# Recognition of a RelE/ParE family toxin by a minibinder

The surface covered here belongs to a bacterial RelE/ParE family toxin from a type II toxin-antitoxin system. It comprises an exposed strand and two helices, whose hydrophobic side chains are bordered by arginines on one helix and acidic residues on the other.

Target sequence: MRYDVILRAKARDEAVEAARYIAEHASLEAALRWYEGFEDTVGALSTMPARFSLARENGAVAGCELRQVIFKSHRVIFTICARQVHILHIRHVARAVLEGGDLEL

Starting binder, 81 residues: MKKLLKKKSKKGKFLEKAFAKNEELRKLKGPEGLRNIDFVIDLSSSKDERKARFLFFRALQLPPEEAEKFWERVFEYVEKR

This is the structural model for those sequences.
């Protein structure tokens, strides 16, 4: 069974910001490779996305099961709805856990 | 901007596609409308297409003058490689 993987606008902006940071502090080439790998990682969620662990934020929003996958130094927070995987946030692993009011659905 | 597109390079062709798509979408929706669009991950995308998508999304975040300068730097980078 395959899922459509939806990169929501907020998560898209967060991924672009992560790559922009790498471009600024390392190189454009490194940023491009990072972004390519990011898309590989989220694309893999098209199959068996429920195999990944619940995020620490799980339970912050009623009726919304939050899972995560790690890519490099970032947590990719997602939820599964019907035949879709929605990528909600990309957060550096050192950042604090999101609270319900800070989650953008 | 078009002057940079006249320079031939293997890497320049995928950037030409990304630039053209960027200009098309800016014309149709404007930058604010484009910033709020969700994106369906395309599993069949090549590695070059994924890289171009980052450049495309980055350019959309910028005001037109900054986006133009951004693309100039990207094309210069590709021409040196």
């Amino acid at each position: 069974m395959r899922y459509d993987v939806i990169l929501r606008a907020k998560a898209r902006d967060e991924a672009v910001e992560a790559a922009r940071y790498i471009a600024e502090h390392a190189s454009l080439e490194a940023a491009l490779r990072w972004y390519e790998g990011f898309e590989d990682t989220v694309g893999a969620l098209s199959t068996m996305p429920a195999r990944f662990s619940l995020a620490r934020e799980n339970g912050a929003v009623a009726g919304c099961e939050l899972r995560q996958v790690i890519f490099k130094s970032h947590r990719v927070i997602f939820t599964i709805c019907a035949r879709q995987v929605h990528i909600l946030h990309i957060r550096h692993v050192a950042r604090a856990v999101l609270e319900g009011g800070d989650l953008e659905l | 901007m078009k002057k940079l597109l006249k320079k031939k390079s293997k890497k320049g062709k995928f950037l030409e596609k990304a630039f053209a798509k960027n200009e098309e979408l800016r014309k149709l929706k404007g930058p604010e409308g484009l910033r709020n669009i969700d994106f369906v991950i395309d599993l069949s995308s090549s590695k070059d297409e994924r890289k171009a998508r980052f450049l495309f999304f980055r350019a959309l975040q910028l005001p037109p003058e900054e986006a133009e300068k951004f693309w100039e730097r990207v094309f210069e980078y590709v021409e040196k490689r």

A binder loop runs along the target strand at Val5 to Leu7, binder helix 2 lies against the target helices, and helix 3 reaches target Leu28 and Glu29. All structures, and every gain, loss or tie described below, are computed rather than measured. Each round edits the best design so far, called the template, which is replaced only when a variant improves on it.

## Helix 2 and the adjoining loop

Round 1 makes Asn36Tyr + Arg58Glu. Binder Asn36 grazes target Ala9 and Arg12, while Arg58 rests against target Val16 and the like-charged Arg20. In the computational screen, the pair is predicted to weaken binding greatly. No reliable pose emerges, so contacts cannot explain why a seemingly complementary charge reversal fares badly in this company.

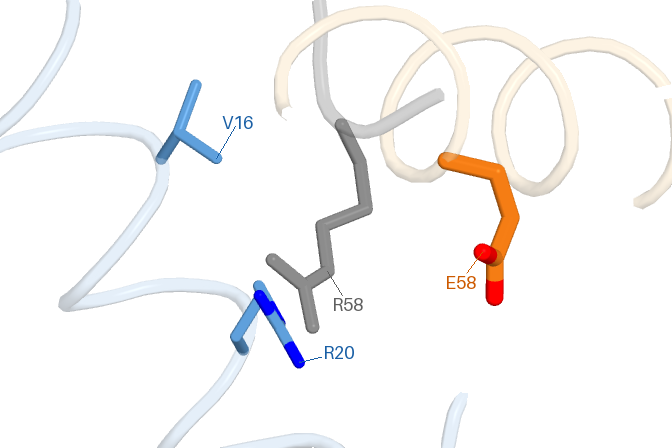
Arg58Glu beside target Val16 and Arg20, with the old side chain gray, the new one orange and target residues blue. Each close-up shows one of several predicted models, with close polar atoms joined by dashes; the text follows the consensus of the predictions, so the two can differ.

Round 2 examines Phe39Val + Arg50Leu. Binder Phe39 pairs its backbone with target Leu7; Arg50 lies against target Glu36 and Glu39 and forms a salt bridge with Asp40. Predicted binding is sharply diminished, and the binder's placement becomes uncertain. Removing a positive charge from an acidic patch is a plausible cause, though the loop edit may contribute.

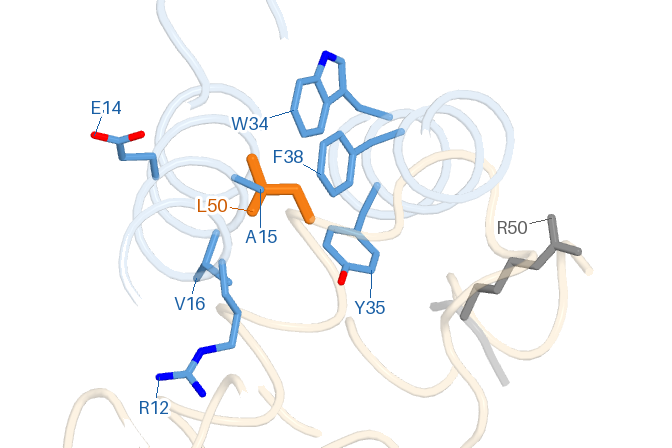
Arg50Leu, overlaid on the template's pose, with target residues including Arg12, Val16, Trp34 and Tyr35.

Round 3 tries Arg50Leu + Lys51Arg. Next to Arg50, binder Lys51 touches target Leu32 and pairs its charge with Glu36. The edits leave a much weaker predicted binder with no dependable pose. Since position 51 stays positive, suspicion again falls on losing Arg50.

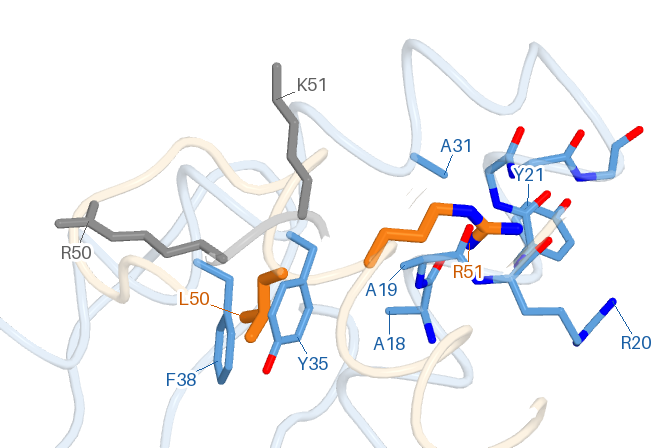
Arg50Leu + Lys51Arg, overlaid on the template's pose, with target residues including Ala19, Arg20, Ala31 and Tyr35.

Round 4 makes Phe57Tyr + Lys69Glu. Binder Phe57 covers target Arg12 and Val16, whereas Lys69 in helix 3 has no lasting target contact. The screen predicts weaker binding. Tyr57 adds target Tyr35 and binder Phe39 reaches Arg12, but binder Lys51 and Tyr77 lose their packing against Glu36 and Leu28, respectively. The new hydroxyl may shift the fit, or the charge reversal may disturb helix 3.

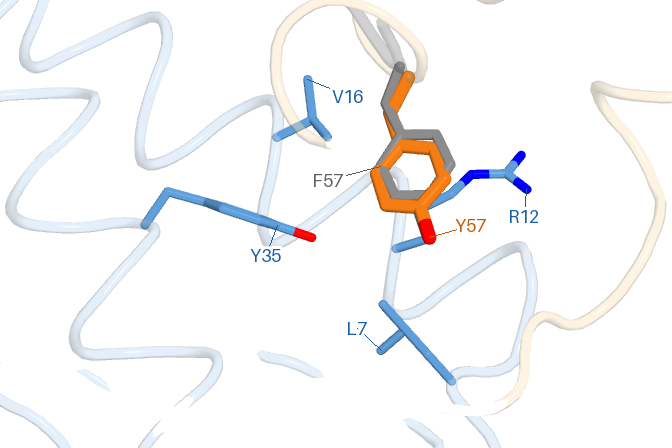
Phe57Tyr among target Leu7, Arg12, Val16 and Tyr35.

## The loop along target Arg12 and the strand

Round 5 examines Asn36Leu + Ile37Leu. Binder Asn36 only brushes the target, while the backbone of Ile37 hydrogen-bonds to target Arg12. Modelled binding is greatly diminished. Without a trustworthy pose the cause is unclear, although either edit could alter the loop's shape.

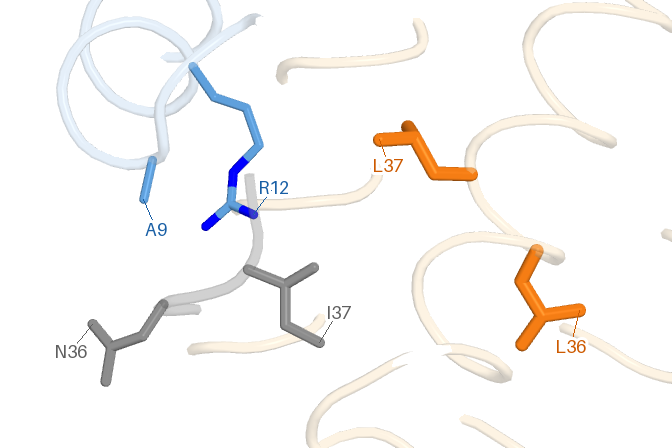
Asn36Leu + Ile37Leu, overlaid on the template's pose, near target Ala9 and Arg12.

Round 6 tries Leu15Phe + Ile37Leu, joining the same edit beside target Arg12 to one in helix 1, where Leu15 has no persistent target contact. The pair yields a stronger predicted binder and becomes the template. Leu37 keeps the backbone bond, and Phe15 makes no steady contact here. Binder Ile41 gains target Glu39, while Arg35 loses its bond to Arg12. These shifts do not clearly explain the gain, but the tolerance of Leu37 points to Asn36Leu as the likelier liability in round 5.

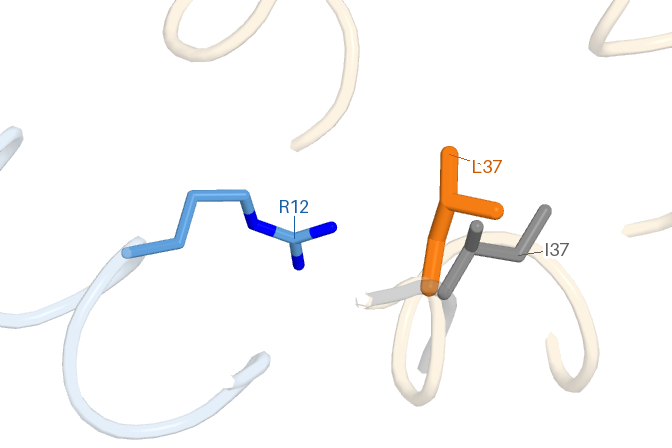
Ile37Leu beside target Arg12.

Round 7 makes Ile41Met + Lys51Phe. Binder Ile41 pairs its backbone with target Val5 and nestles among Val5, Leu7, Glu39 and Val42; Lys51 touches target Leu32. Binding is predicted to weaken severely, and no clear pose remains. Methionine may support strand pairing less well than branched isoleucine, and phenylalanine removes a charge near the acidic helix.

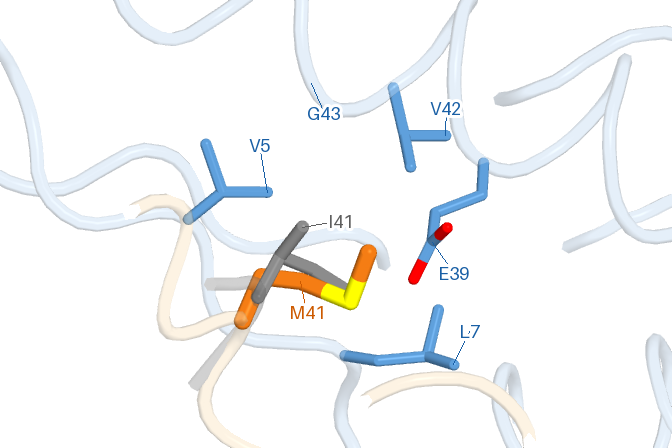
Ile41Met among target Val5, Leu7, Glu39, Val42 and Gly43.

## The helical face around target Leu28 and Leu32

Round 8 examines Phe14Ala + Tyr77Trp. Binder Phe14 has no regular contact with the target, and Tyr77 leans on target Leu28 and Glu29. Predicted binding is enhanced, and both edits are carried forward. Trp77 keeps those neighbours and adds Leu32; binder Arg35 regains its bond to Arg12, while Ile41 lets go of Glu39. The larger ring plausibly covers more hydrophobic surface, though its effect cannot be separated from that of Ala14.

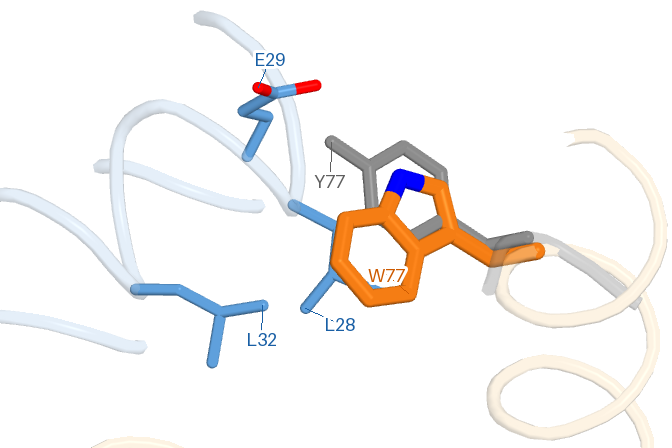
Tyr77Trp against target Leu28, Glu29 and Leu32.

Round 9 tries Phe54Trp + Arg81Glu. Binder Phe54 sits among target Val16, Ala19, Leu32 and Tyr35, and Arg81 now only skims target Glu29. The result is a stronger predicted binder and the new template. Trp54 retains the old contacts, extends to Arg20, Leu28 and Ala31, and hydrogen-bonds to the backbone of Val16. Indole offers both a broader face and an NH donor, which probably outweigh any repulsion between binder Glu81 and target Glu29.

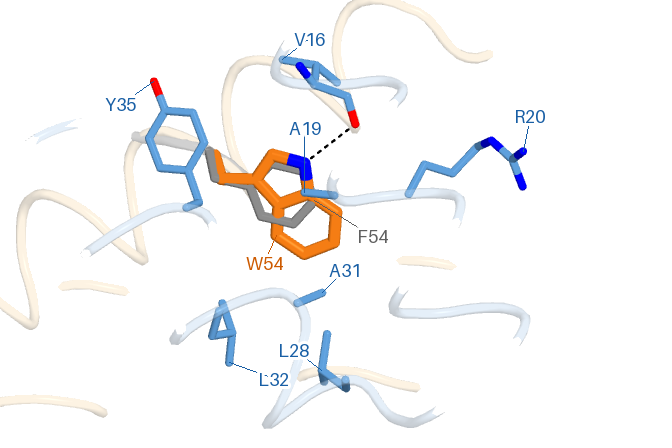
Phe54Trp among target Val16, Ala19, Arg20, Leu28, Ala31, Leu32 and Tyr35.

Round 10 makes Arg26Tyr + Trp54Phe. Binder Arg26 in helix 1 has no stable target contact, while Trp54 spans both target helices. The screen predicts far weaker binding. Phe54 returns to the smaller footprint without the hydrogen bond, and Tyr26 stays unengaged. Binder Lys51 also loses target Glu36, although Trp77 gains a hydrogen bond to Glu29. Loss of the indole is the likeliest explanation.

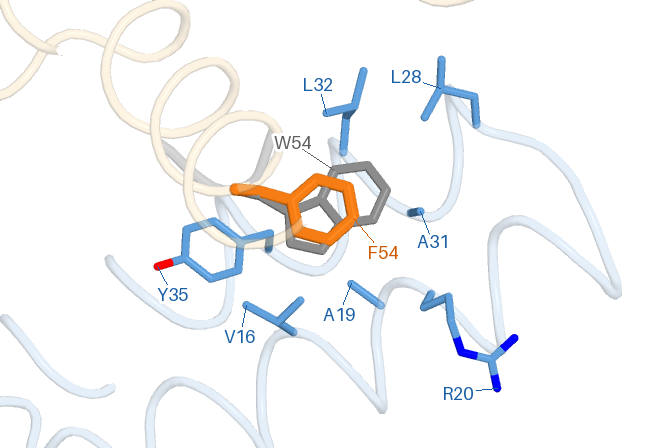
Trp54Phe with target residues including Val16, Arg20, Leu28 and Tyr35.

## The strand edge and the surface around target Val16

Round 11 examines Asp38Gln + Phe39Met. Binder Asp38 touches target Ile6 and Arg8 and hydrogen-bonds to the backbone of Ala9; Phe39 pairs with target Leu7. Computed binding falls steeply, leaving no credible pose. A short carboxylate may suit this spot, beside an arginine and at the start of a helix, better than a longer neutral amide, but Met39 could share the blame.

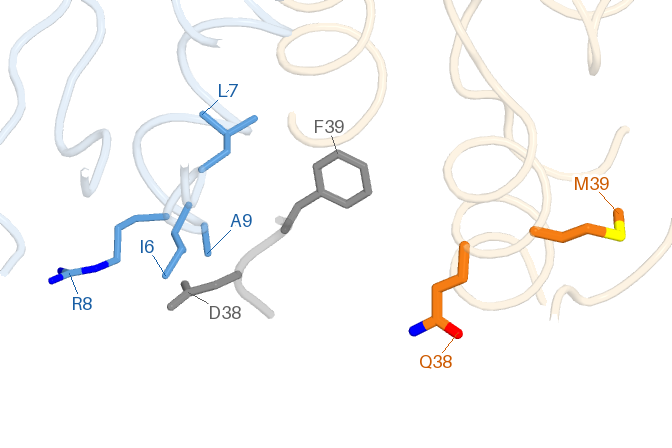
Asp38Gln + Phe39Met, overlaid on the template's pose, along target Ile6, Leu7, Arg8 and Ala9.

Round 12 tries Leu55Val + Phe57Trp. Binder Leu55 meets target Leu32, and Phe57 lies over target Arg12 and Val16. The pair leaves a roughly equal predicted binder, so the template stands. Val55 scarcely reaches Leu32, and Trp57 finds no new partners. Binder Phe39 gains packing against Leu7 as Gln61 loses Val16, suggesting that small gains and losses cancel.

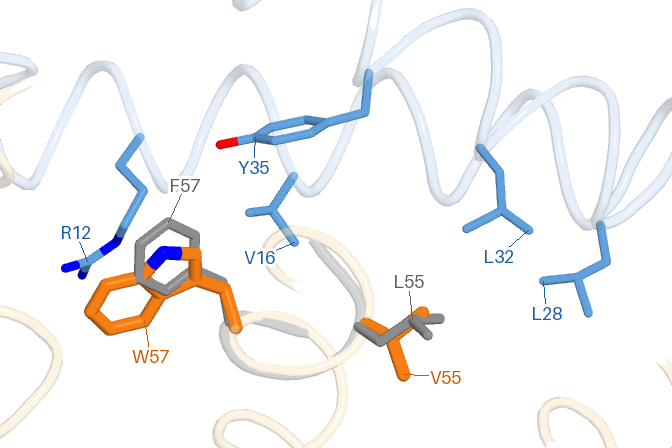
Leu55Val + Phe57Trp with target Arg12, Val16, Leu28, Leu32 and Tyr35.

Round 13 makes Phe39Glu + Trp54Met, changing the binder residue paired with target Leu7 and the ring between the target helices. The edits are predicted to weaken binding. Glu39 keeps the backbone pairing, but Met54 touches only target Tyr35. Binder Leu43 trades target Gly43 and Ser46 for target Glu39, and Arg50 rearranges its acidic contacts. A slim, flexible side chain probably cannot fill the space that the indole occupies.

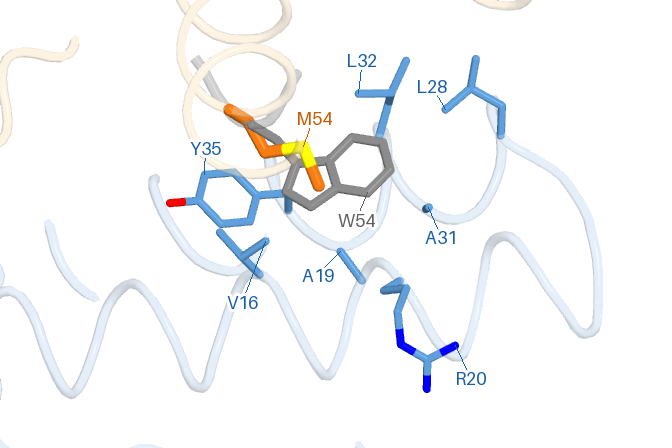
Trp54Met with target residues including Val16, Ala19, Leu32 and Tyr35.

## The acidic patch, the strand and the groove between the helices

Round 14 examines Lys47Ala + Arg50Pro. Both binder residues touch target Glu36, and Arg50 also engages Glu39 and Asp40. Predicted binding is heavily diminished, with no settled pose. The pair strips positive charge from opposite the acidic patch, and proline may also distort helix 2.

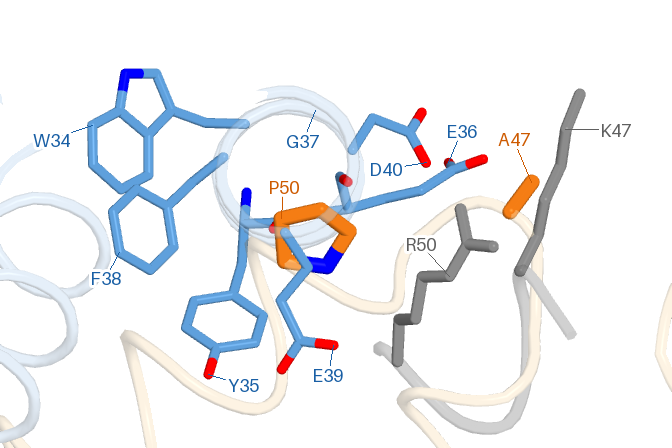
Lys47Ala + Arg50Pro, overlaid on the template's pose, with target residues including Glu36, Glu39 and Asp40.

Round 15 tries Asp38Trp + Gln61Met. Binder Asp38 bonds to the backbone of target Ala9, and Gln61 rests on target Val16. The variant is expected to be a far weaker binder and cannot be placed reliably. As in round 11, losing the small hydrogen-bond acceptor is a reasonable suspect, though again it does not change alone.

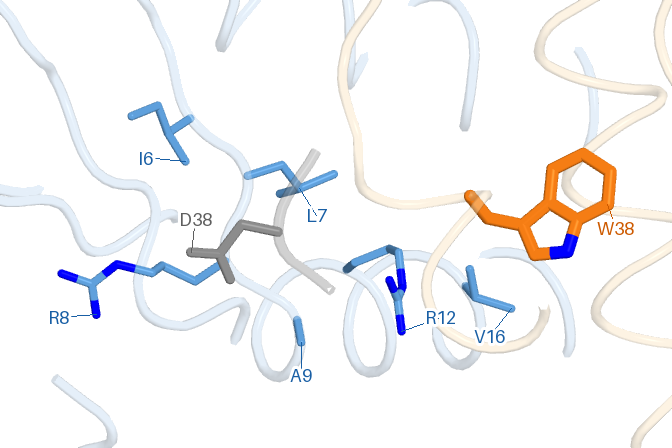
Asp38Trp, overlaid on the template's pose, near target Ile6, Arg8, Ala9 and Arg12.

Round 16 makes Phe15Leu + Trp54Phe. In this template binder Phe15 touches target Leu32, as does Trp54 from its seat between the helices. The screen predicts a large loss of binding. Leu15 loses that contact, and Phe54 again gives up the hydrogen bond and wider reach. Binder Leu34, Leu43 and Arg50 also shed contacts. The parallel with round 10 implicates position 54, with a possible contribution from position 15.

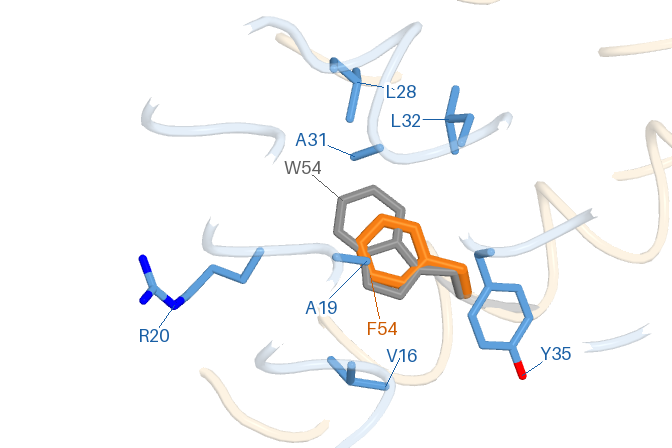
Trp54Phe among target Val16, Ala19, Arg20, Leu28, Ala31, Leu32 and Tyr35.

Round 17 examines Arg50Tyr + Lys51Ser. These binder residues form salt bridges with target Asp40 and Glu36, respectively. Modelled binding drops sharply, and the pose is unresolved. Neutral hydroxyl groups are presumably poor substitutes for positive charges opposite this acidic stretch.

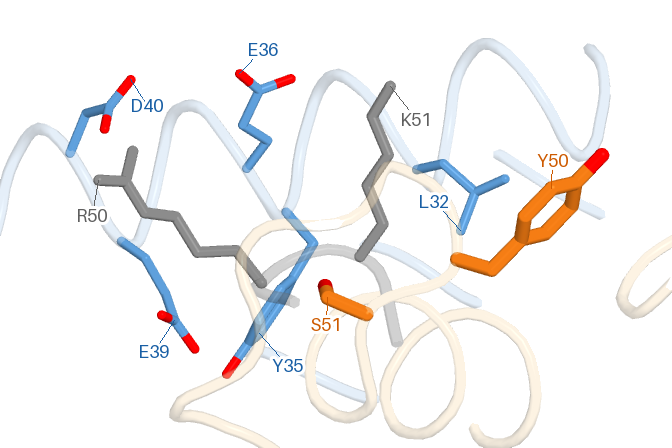
Arg50Tyr + Lys51Ser, overlaid on the template's pose, with target Leu32, Tyr35, Glu36, Glu39 and Asp40.

Round 18 tries Ile41Tyr + Gln61Phe. Binder Ile41 fits against target Val5, Leu7 and Val42, and Gln61 touches target Val16. The edits leave a much weaker predicted binder without a convincing pose. Taken with round 7, this suggests that the strand site prefers isoleucine's compact, branched shape, although Phe61 may also interfere.

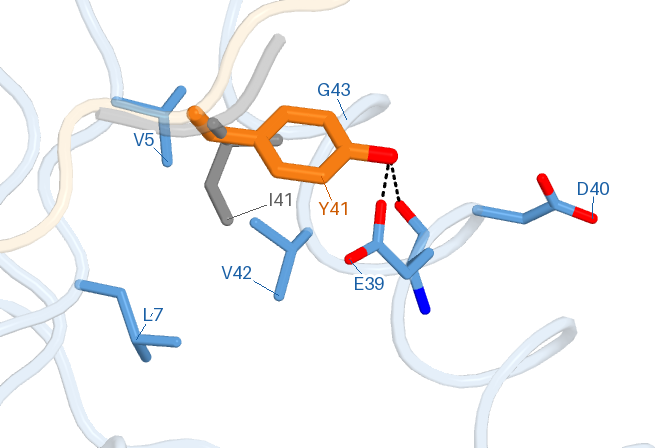
Ile41Tyr with target residues including Val5, Leu7, Glu39 and Val42.

## The interface as a whole

The best design is the template from round 9, carrying Phe14Ala + Leu15Phe + Ile37Leu + Phe54Trp + Tyr77Trp + Arg81Glu. It is predicted to bind far better than the starting design, and its interface is modelled with confidence.

Final binder: MKKLLKKKSKKGKAFEKAFAKNEELRKLKGPEGLRNLDFVIDLSSSKDERKARWLFFRALQLPPEEAEKFWERVFEWVEKE

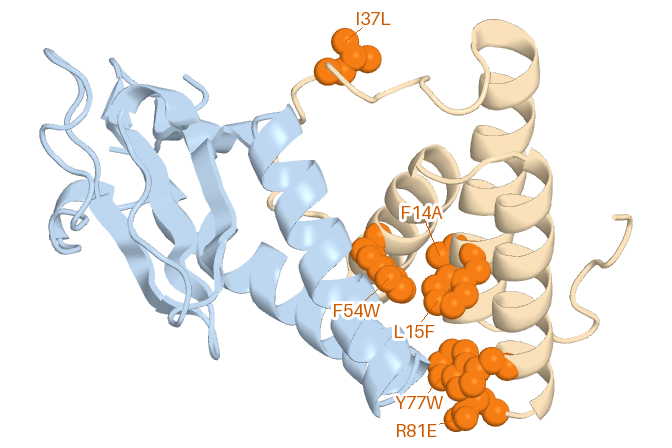
The final complex, with the target pale blue, the binder pale orange and side chains that differ from the start as orange spheres.

Because every edit comes paired with another, the preferences of single positions remain inferences. The predictions most consistently favor tryptophan at binder position 54, where it fills the groove between the target helices and bonds to the backbone of Val16. They also favor aromatic cover of target Leu32 by Trp77 and Phe15. Opposite target Glu36, Glu39 and Asp40, they favor positive side chains, especially Arg50, flanked by Lys47, Lys51 and Arg53.

Along the target strand, the favored binder loop keeps Asn36, a short acidic Asp38 and a branched hydrophobic Ile41, with its backbone bonded to target Val5, Leu7 and Arg12. The predictions argue against shrinking position 54, neutralizing position 50, or putting longer or bulkier side chains at 36, 38 and 41. Nor do they reward size everywhere: neither variant with a larger aromatic side chain at position 57 improves on its template.